Substitutions in a minibinder against a sensor histidine kinase

The target was a sensor histidine kinase from unclassified Sorangiineae, or possibly one domain of it.

Target sequence: MTEQMATTTETAAGPGRLEAIPLRRALTDLRELLASSLEALADQAARLDIEFRIHTTDEVPPAARIDPEKIAWAIATLAGNALRYTRPGTRLMPGGSIHVYLDYAPGTGEVILSVQDDGPGIPEDKVPWLFQRATGKTHAAGLGLKLIHDVVTAHGGSIDVDSRTEGFEHGTSITLRIPAR

Starting binder: MRYRLDFDDFSWTKEEAEDAIDFLLEQSEFFKSIFSSSSSDDDDDDDFELNFFLNAAADIIDYLISLYLRFL

Predicted structure:
């Protein structure tokens, strides 16, 4: 039982063994990366009368050893999703808001990147459905999150979703935690 | 309320990989559009930012194709 189960489990990664997404790590100034990577999306948000702000703390080290292209892609994908679901402004009502946070956790040695919007949120019972292929195609938001998960996992990190659909605090916050070294 | 994403690492079905490649191609067109609209002249080729996204997308597509080919 145990040997058969271990053998099956070890080969259950499928034919040809799954490998982590390759990374091109470099010493990266994350403040500069975020500012440059999100400039176009911030301009688009402004055209839609959506508040877009980047927040950083003094705790963030001057450089982190990460794949700057894939991390920029991941954050831009999250910000693009936020733009997609955040209400644009009109003559009568201001639009919503998007906040990008860059912080550092000295206790774990991790950079913390968050994208928070005040859109409608994701119902808790619908989170699993984002990743299901029920109608012949996987949901685009779920595909994006699964790809970001692979990028972050390849860095040794993690990704969390905090979403609320009720009350005046509705919205979605997605947080990436990535080892700085 | 709070949910840790915990997929089986680097695990894609053939159909999911196909869907993901389509998503990345559509997303790349979106980024191209955003950079065109935002643009300041010379800055299309500036590039630095757009190229970051396109290079990452290309690498991820290559990765998904490599997984896909292992199913053949």

Nothing was measured: all structures and effects on binding were computed.

1. The first candidate combined F10N, E15I, F31L and D59S. Binder Phe10 had rested against target Leu18 to Ala20, Asp150, Thr153 and Ala154, Glu15 against target Arg133, and Phe31 against target Ala76, while Asp59 formed salt bridges with target Arg24 and Lys70. The variant was predicted to lower affinity, so the starting design remained the baseline. Asn10 reached only target Glu19 and Ala20, Ile15 and Leu31 had no steady partner, and Ser59 hydrogen-bonded to target Lys70. Lost charge pairing may have contributed, but no substitution was isolated.

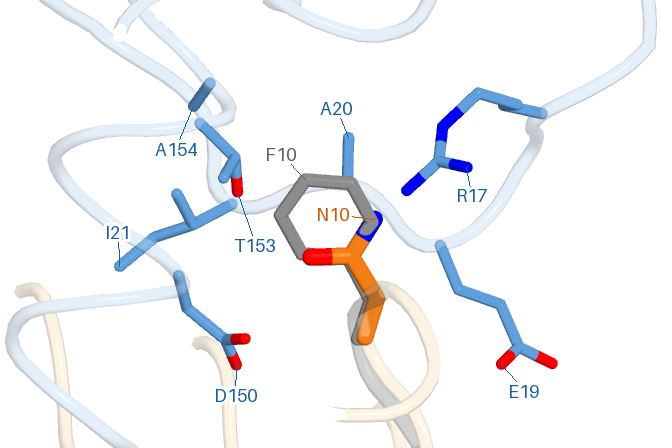
F10N near target Glu19, Ala20 and Asp150, with the old side chain gray, the new one orange and target residues blue. Each close-up shows one of several predicted models, with close polar atoms joined by dashes; the discussion ignores those that don't recur across predictions.

2. F23M replaced a ring lying against target Ala140, Leu143, Gly144 and Leu147. The model rated the interface about equally strong, and the baseline stayed. Met23 touched only target Ala140 and Leu143, suggesting that a flexible hydrophobic side chain could also serve this nonpolar patch.

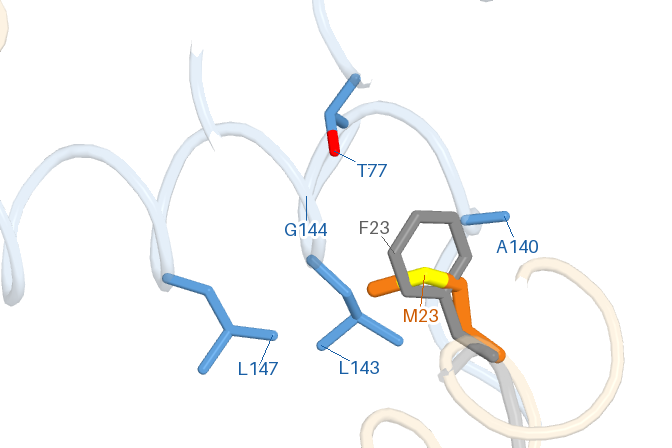
F23M with target Ala140, Leu143, Gly144 and Leu147.

3. S39P changed a loop serine with no lasting target contact. With it, the binder was predicted to hold the target about as firmly, and it was not kept. Pro39 merely grazed target Asp43, so probably little depended on this side chain.

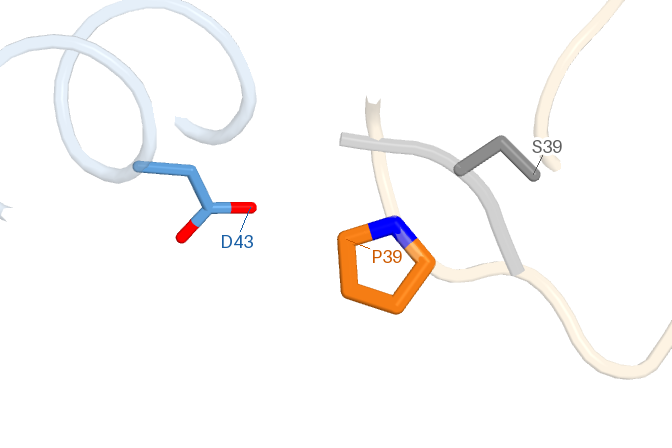
S39P beside target Asp43.

4. S37A, F48I, F53R and N55D came together. Binder Ser37 had brushed target Arg47, Phe48 had no steady contact, Phe53 lay against target Ser37, Ala72, Trp73 and Ala76, and Asn55 hydrogen-bonded to target Glu69. Applied to the baseline, the set disfavored predicted binding and was dropped. Arg53 hydrogen-bonded to the backbone of target Ser37 but lost target Ala72 and Trp73, while Asp55 put negative charge beside target Glu69. Charge on a largely nonpolar patch and repulsion between acids were both plausible costs.

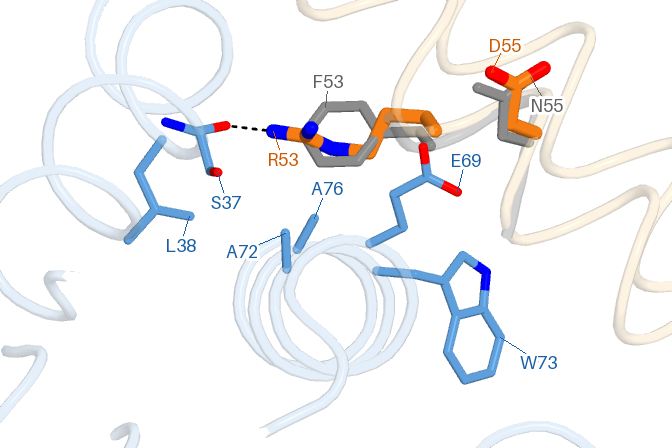
F53R and N55D with target Ser37, Glu69, Ala72, Trp73 and Ala76.

5. D19E lengthened an aspartate that formed a salt bridge with target Arg133, hydrogen-bonded to target Thr138 and touched target Lys137 and Leu143. The variant was predicted to roughly preserve affinity and was not adopted. Glu19 only skimmed target Leu143; the contacts did not explain why this cost so little.

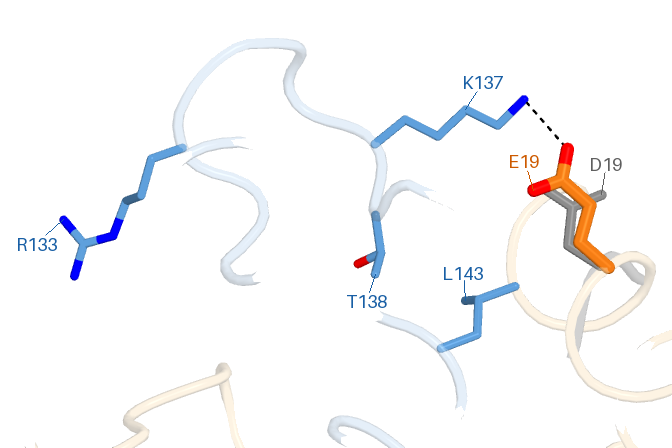
D19E with target Arg133, Lys137, Thr138 and Leu143.

6. This candidate carried R2K, L5M, D59K and Y63H. Binder Arg2 had grazed target Val161 and Asp162, and Leu5 sat among target Phe131, Leu145, Ile159 and Val161. Asp59 paired with target Arg24 and Lys70, while Tyr63 covered target Ala20 to Pro22 and hydrogen-bonded to the target's Glu19 backbone. The model indicated a weaker interface, and the baseline stood. Lys2 met target Asp162, Met5 kept leucine's partners, and His63 lost target Ala20. Lys59 paired with target Glu69 but faced positive target Arg24, making the charge reversal a likely, unproven cause.

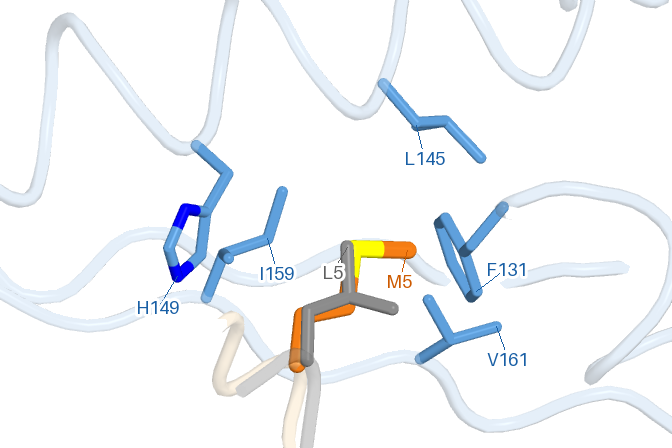
L5M with target Phe131, Leu145, Ile159 and Val161.

7. L5Y, Q27M, F30Y and I34K were combined. Besides its hydrophobic contacts, binder Leu5 had a backbone hydrogen bond with target Ile159. Gln27 hydrogen-bonded to target Trp73 and Thr77, Phe30 touched target Leu41, and Ile34 touched target Ala40 and Gln44. With these substitutions, the binder was expected to hold the target less firmly, and none was kept. Tyr5 retained only target Phe131, Met27 only target Thr77 and Lys34 only target Gln44, while Tyr30 made glancing contacts. Lost hydrogen bonds or reduced packing could have been responsible.

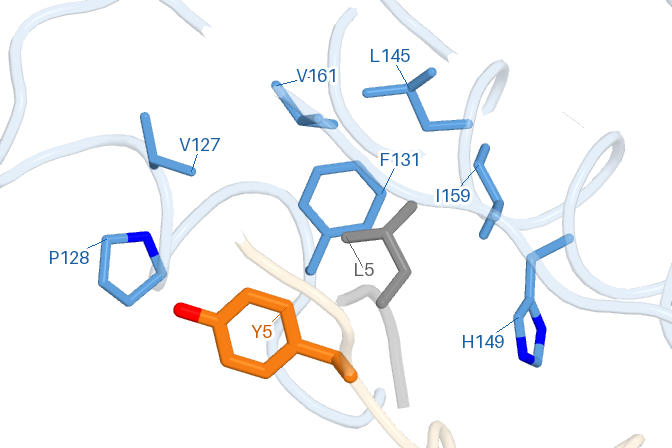
L5Y with target Val127, Phe131, Leu145 and Ile159.

8. Next came M1V, F30G, F53M and F71W. Binder Met1 had a backbone hydrogen bond with target Ser163, Phe30 touched target Leu41, Phe53 covered the patch around target Ala72, and Phe71 had no regular partner. Applied to the baseline, the set was about neutral for predicted binding and was set aside. Val1 added target Glu124 and Met53 kept all the ring's partners, while Gly30 and Trp71 made no steady contact. Binder Ile34 picked up target Leu41, perhaps compensating for Phe30.

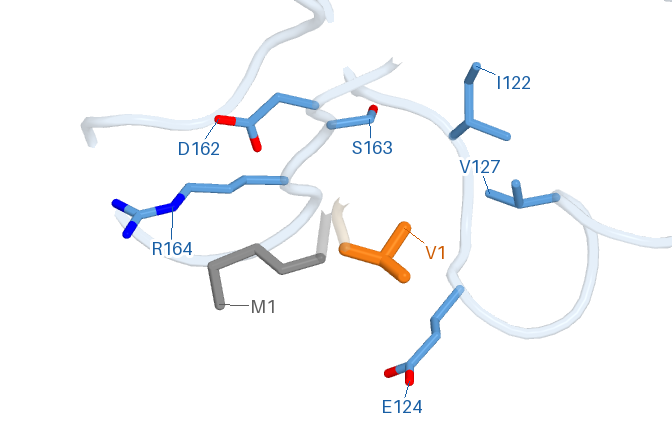
M1V with target Glu124, Val127 and Ser163.

9. This candidate joined E15L, L24F, E49K and Y63M. Binder Glu15 had touched target Arg133, Leu24 target Trp73 and Leu147, Glu49 target Ser36, and Tyr63 target Glu19 to Pro22. The variant was predicted to lower affinity greatly and was discarded. Leu15 and Phe24 kept the same partners, and Lys49 formed a salt bridge with target Glu39. Met63 shifted to target Leu18 and Glu19 without tyrosine's hydrogen bond, and binder Gln27 lost its bond to target Trp73. Losing the tyrosine or crowding by Phe24 might have mattered, but their effects could not be separated.

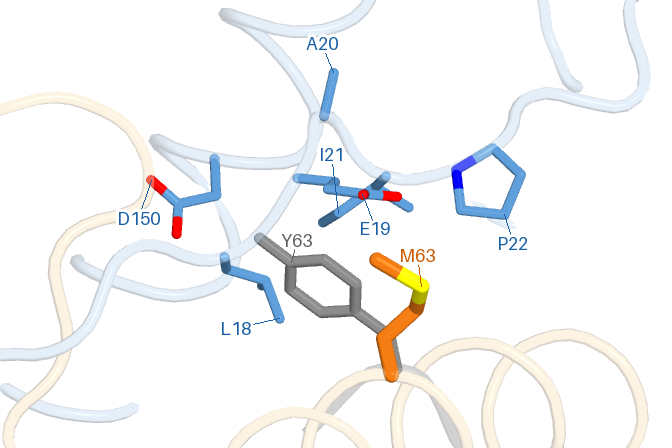
Y63M with target Leu18, Glu19, Ala20, Ile21 and Pro22.

10. M1S, R4D, F7E and F10T altered the binder's N-terminal segment. Met1 had bonded to target Ser163, Arg4 paired with target Asp160, Phe7 lay on target Phe131, Lys146 and His149, and Phe10 on the patch around target Ala20 and Asp150. The model left binding about unchanged, and the baseline stayed. Ser1, Asp4 and Glu7 had no stable contacts, Thr10 brushed target Arg17, and binder Leu5 lost its backbone bond. The contacts did not explain this tolerance, though the helices may have carried much of the interface.

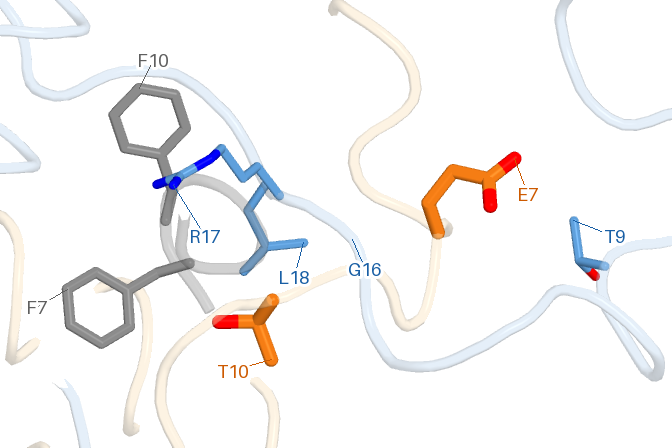
F10T and F7E near target Thr9, Gly16, Arg17 and Leu18, with the old binder laid onto the new pose.

11. M1F, F7Y, F30H and S38N were tried together. Binder Met1 had bonded to target Ser163, Phe7 touched target Phe131, Lys146 and His149, Phe30 met target Leu41, and Ser38 hydrogen-bonded to target Asp43. With this set, the binder's predicted hold was about as firm, and nothing was carried forward. Phe1 added target Ile122, Val127 and Val161, and Tyr7 added target Leu145, whereas His30 and Asn38 scarcely reached the target. Gains and losses may have cancelled.

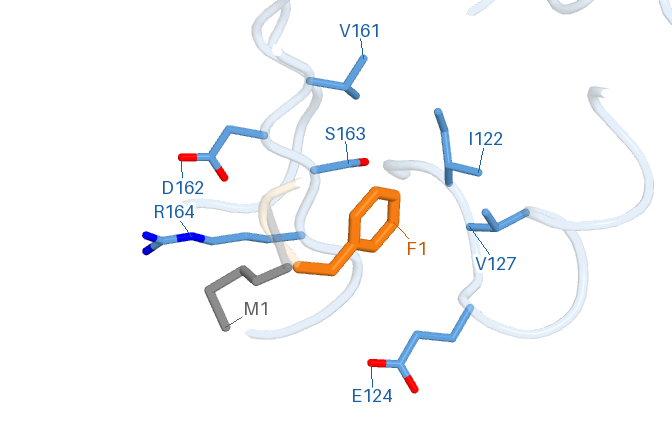
M1F with target Ile122, Val127, Val161 and Ser163.

12. E16L replaced a glutamate in the first helix that formed a salt bridge with target Lys146. Applied to the baseline, it favored predicted binding, and this candidate became the new baseline. Leu16 settled against target Thr138, binder Phe7 gained target Leu145, and binder Phe10 moved from target Glu19 and Ala20 to target Phe131 and Lys146. Salt bridges pay a price for shedding water, so the nonpolar contact and nearby repacking were probably worth more.

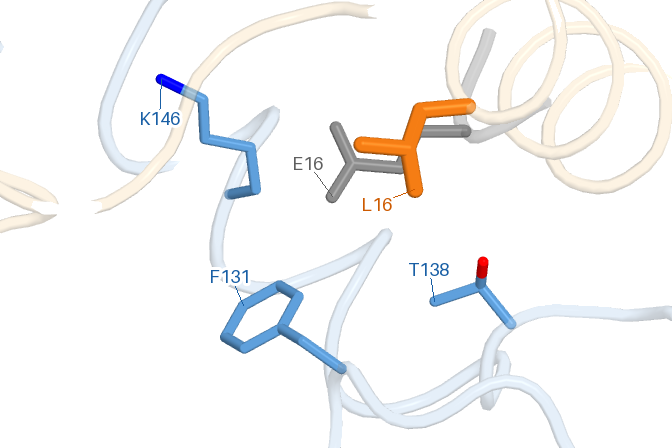
E16L with target Phe131, Thr138 and Lys146.

13. M1S, E49I, F52M and F53I were added on top of E16L. Binder Met1 had contacted target Glu124 and Ser163. In the second helix, Glu49 touched target Ser36, Phe52 target Leu33, Pro68 and Glu69, and Phe53 target Ser37, Ala72, Trp73 and Ala76. The variant was predicted to enhance affinity and became the baseline. Ser1 kept the backbone bond, Ile49 covered target Ser36 and Ser37, Met52 retained target Pro68 and Glu69, and Ile53 retained target Ala72 and Trp73. Binder Leu16 gained target Leu143, and Gln27 regained a hydrogen bond to target Trp73. Aliphatic side chains may have fitted this surface better, though no single substitution could be credited.

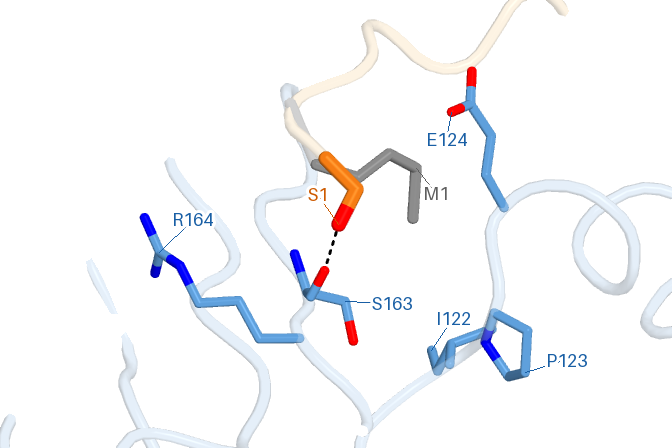
M1S with target Ile122, Glu124 and Ser163.

14. R70E reversed the charge of a residue that lightly touched target Leu18 and Glu19. The model found the interface about as strong, and the baseline stayed. Glu70 lay near the similarly charged target Glu19, presumably too peripheral for repulsion to matter much.

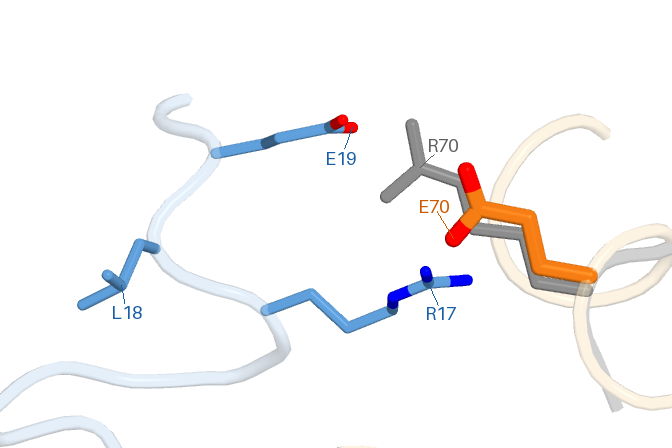
R70E with target Arg17, Leu18 and Glu19.

15. Q27H replaced the glutamine hydrogen-bonded to target Trp73 and Thr77. With it, the binder was predicted to hold the target far less firmly, and it was rejected. The complex could not be modelled reliably, so the contacts of His27 were unknown. A rigid ring may have been unable to reproduce the amide's reach and bonding geometry.

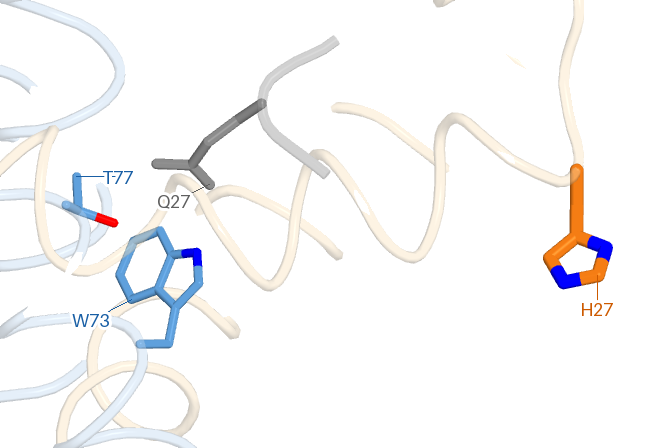
Q27H near target Trp73 and Thr77, with the variant laid onto the earlier design's pose.

The best design was candidate 13, carrying M1S, E16L, E49I, F52M and F53I. It had a confidently modelled interface and was predicted to bind better than the start.

Final binder: SRYRLDFDDFSWTKELAEDAIDFLLEQSEFFKSIFSSSSSDDDDDDDFILNMILNAAADIIDYLISLYLRFL

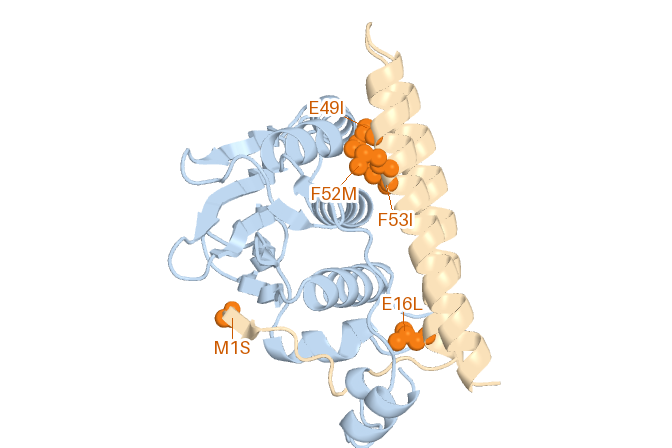
The final complex, with the target pale blue, the binder pale orange and side chains that differ from the start as orange spheres.

The clearest predictions, from single substitutions, favored glutamine at binder position 27, bonding to target Trp73 and Thr77, and leucine at 16, near target Thr138. Phenylalanine or methionine served at 23. Combined substitutions suggested, less firmly, aliphatic residues at 49, 52 and 53, aspartate at 59 facing target Arg24 and Lys70, leucine at 5 and 24, and tyrosine at 63. Binder positions 1, 7, 39 and 70 tolerated change. The predictions argued strongly against histidine at 27, and tentatively against positive charge at 49, 53 or 59 and an acid at 55 beside target Glu69.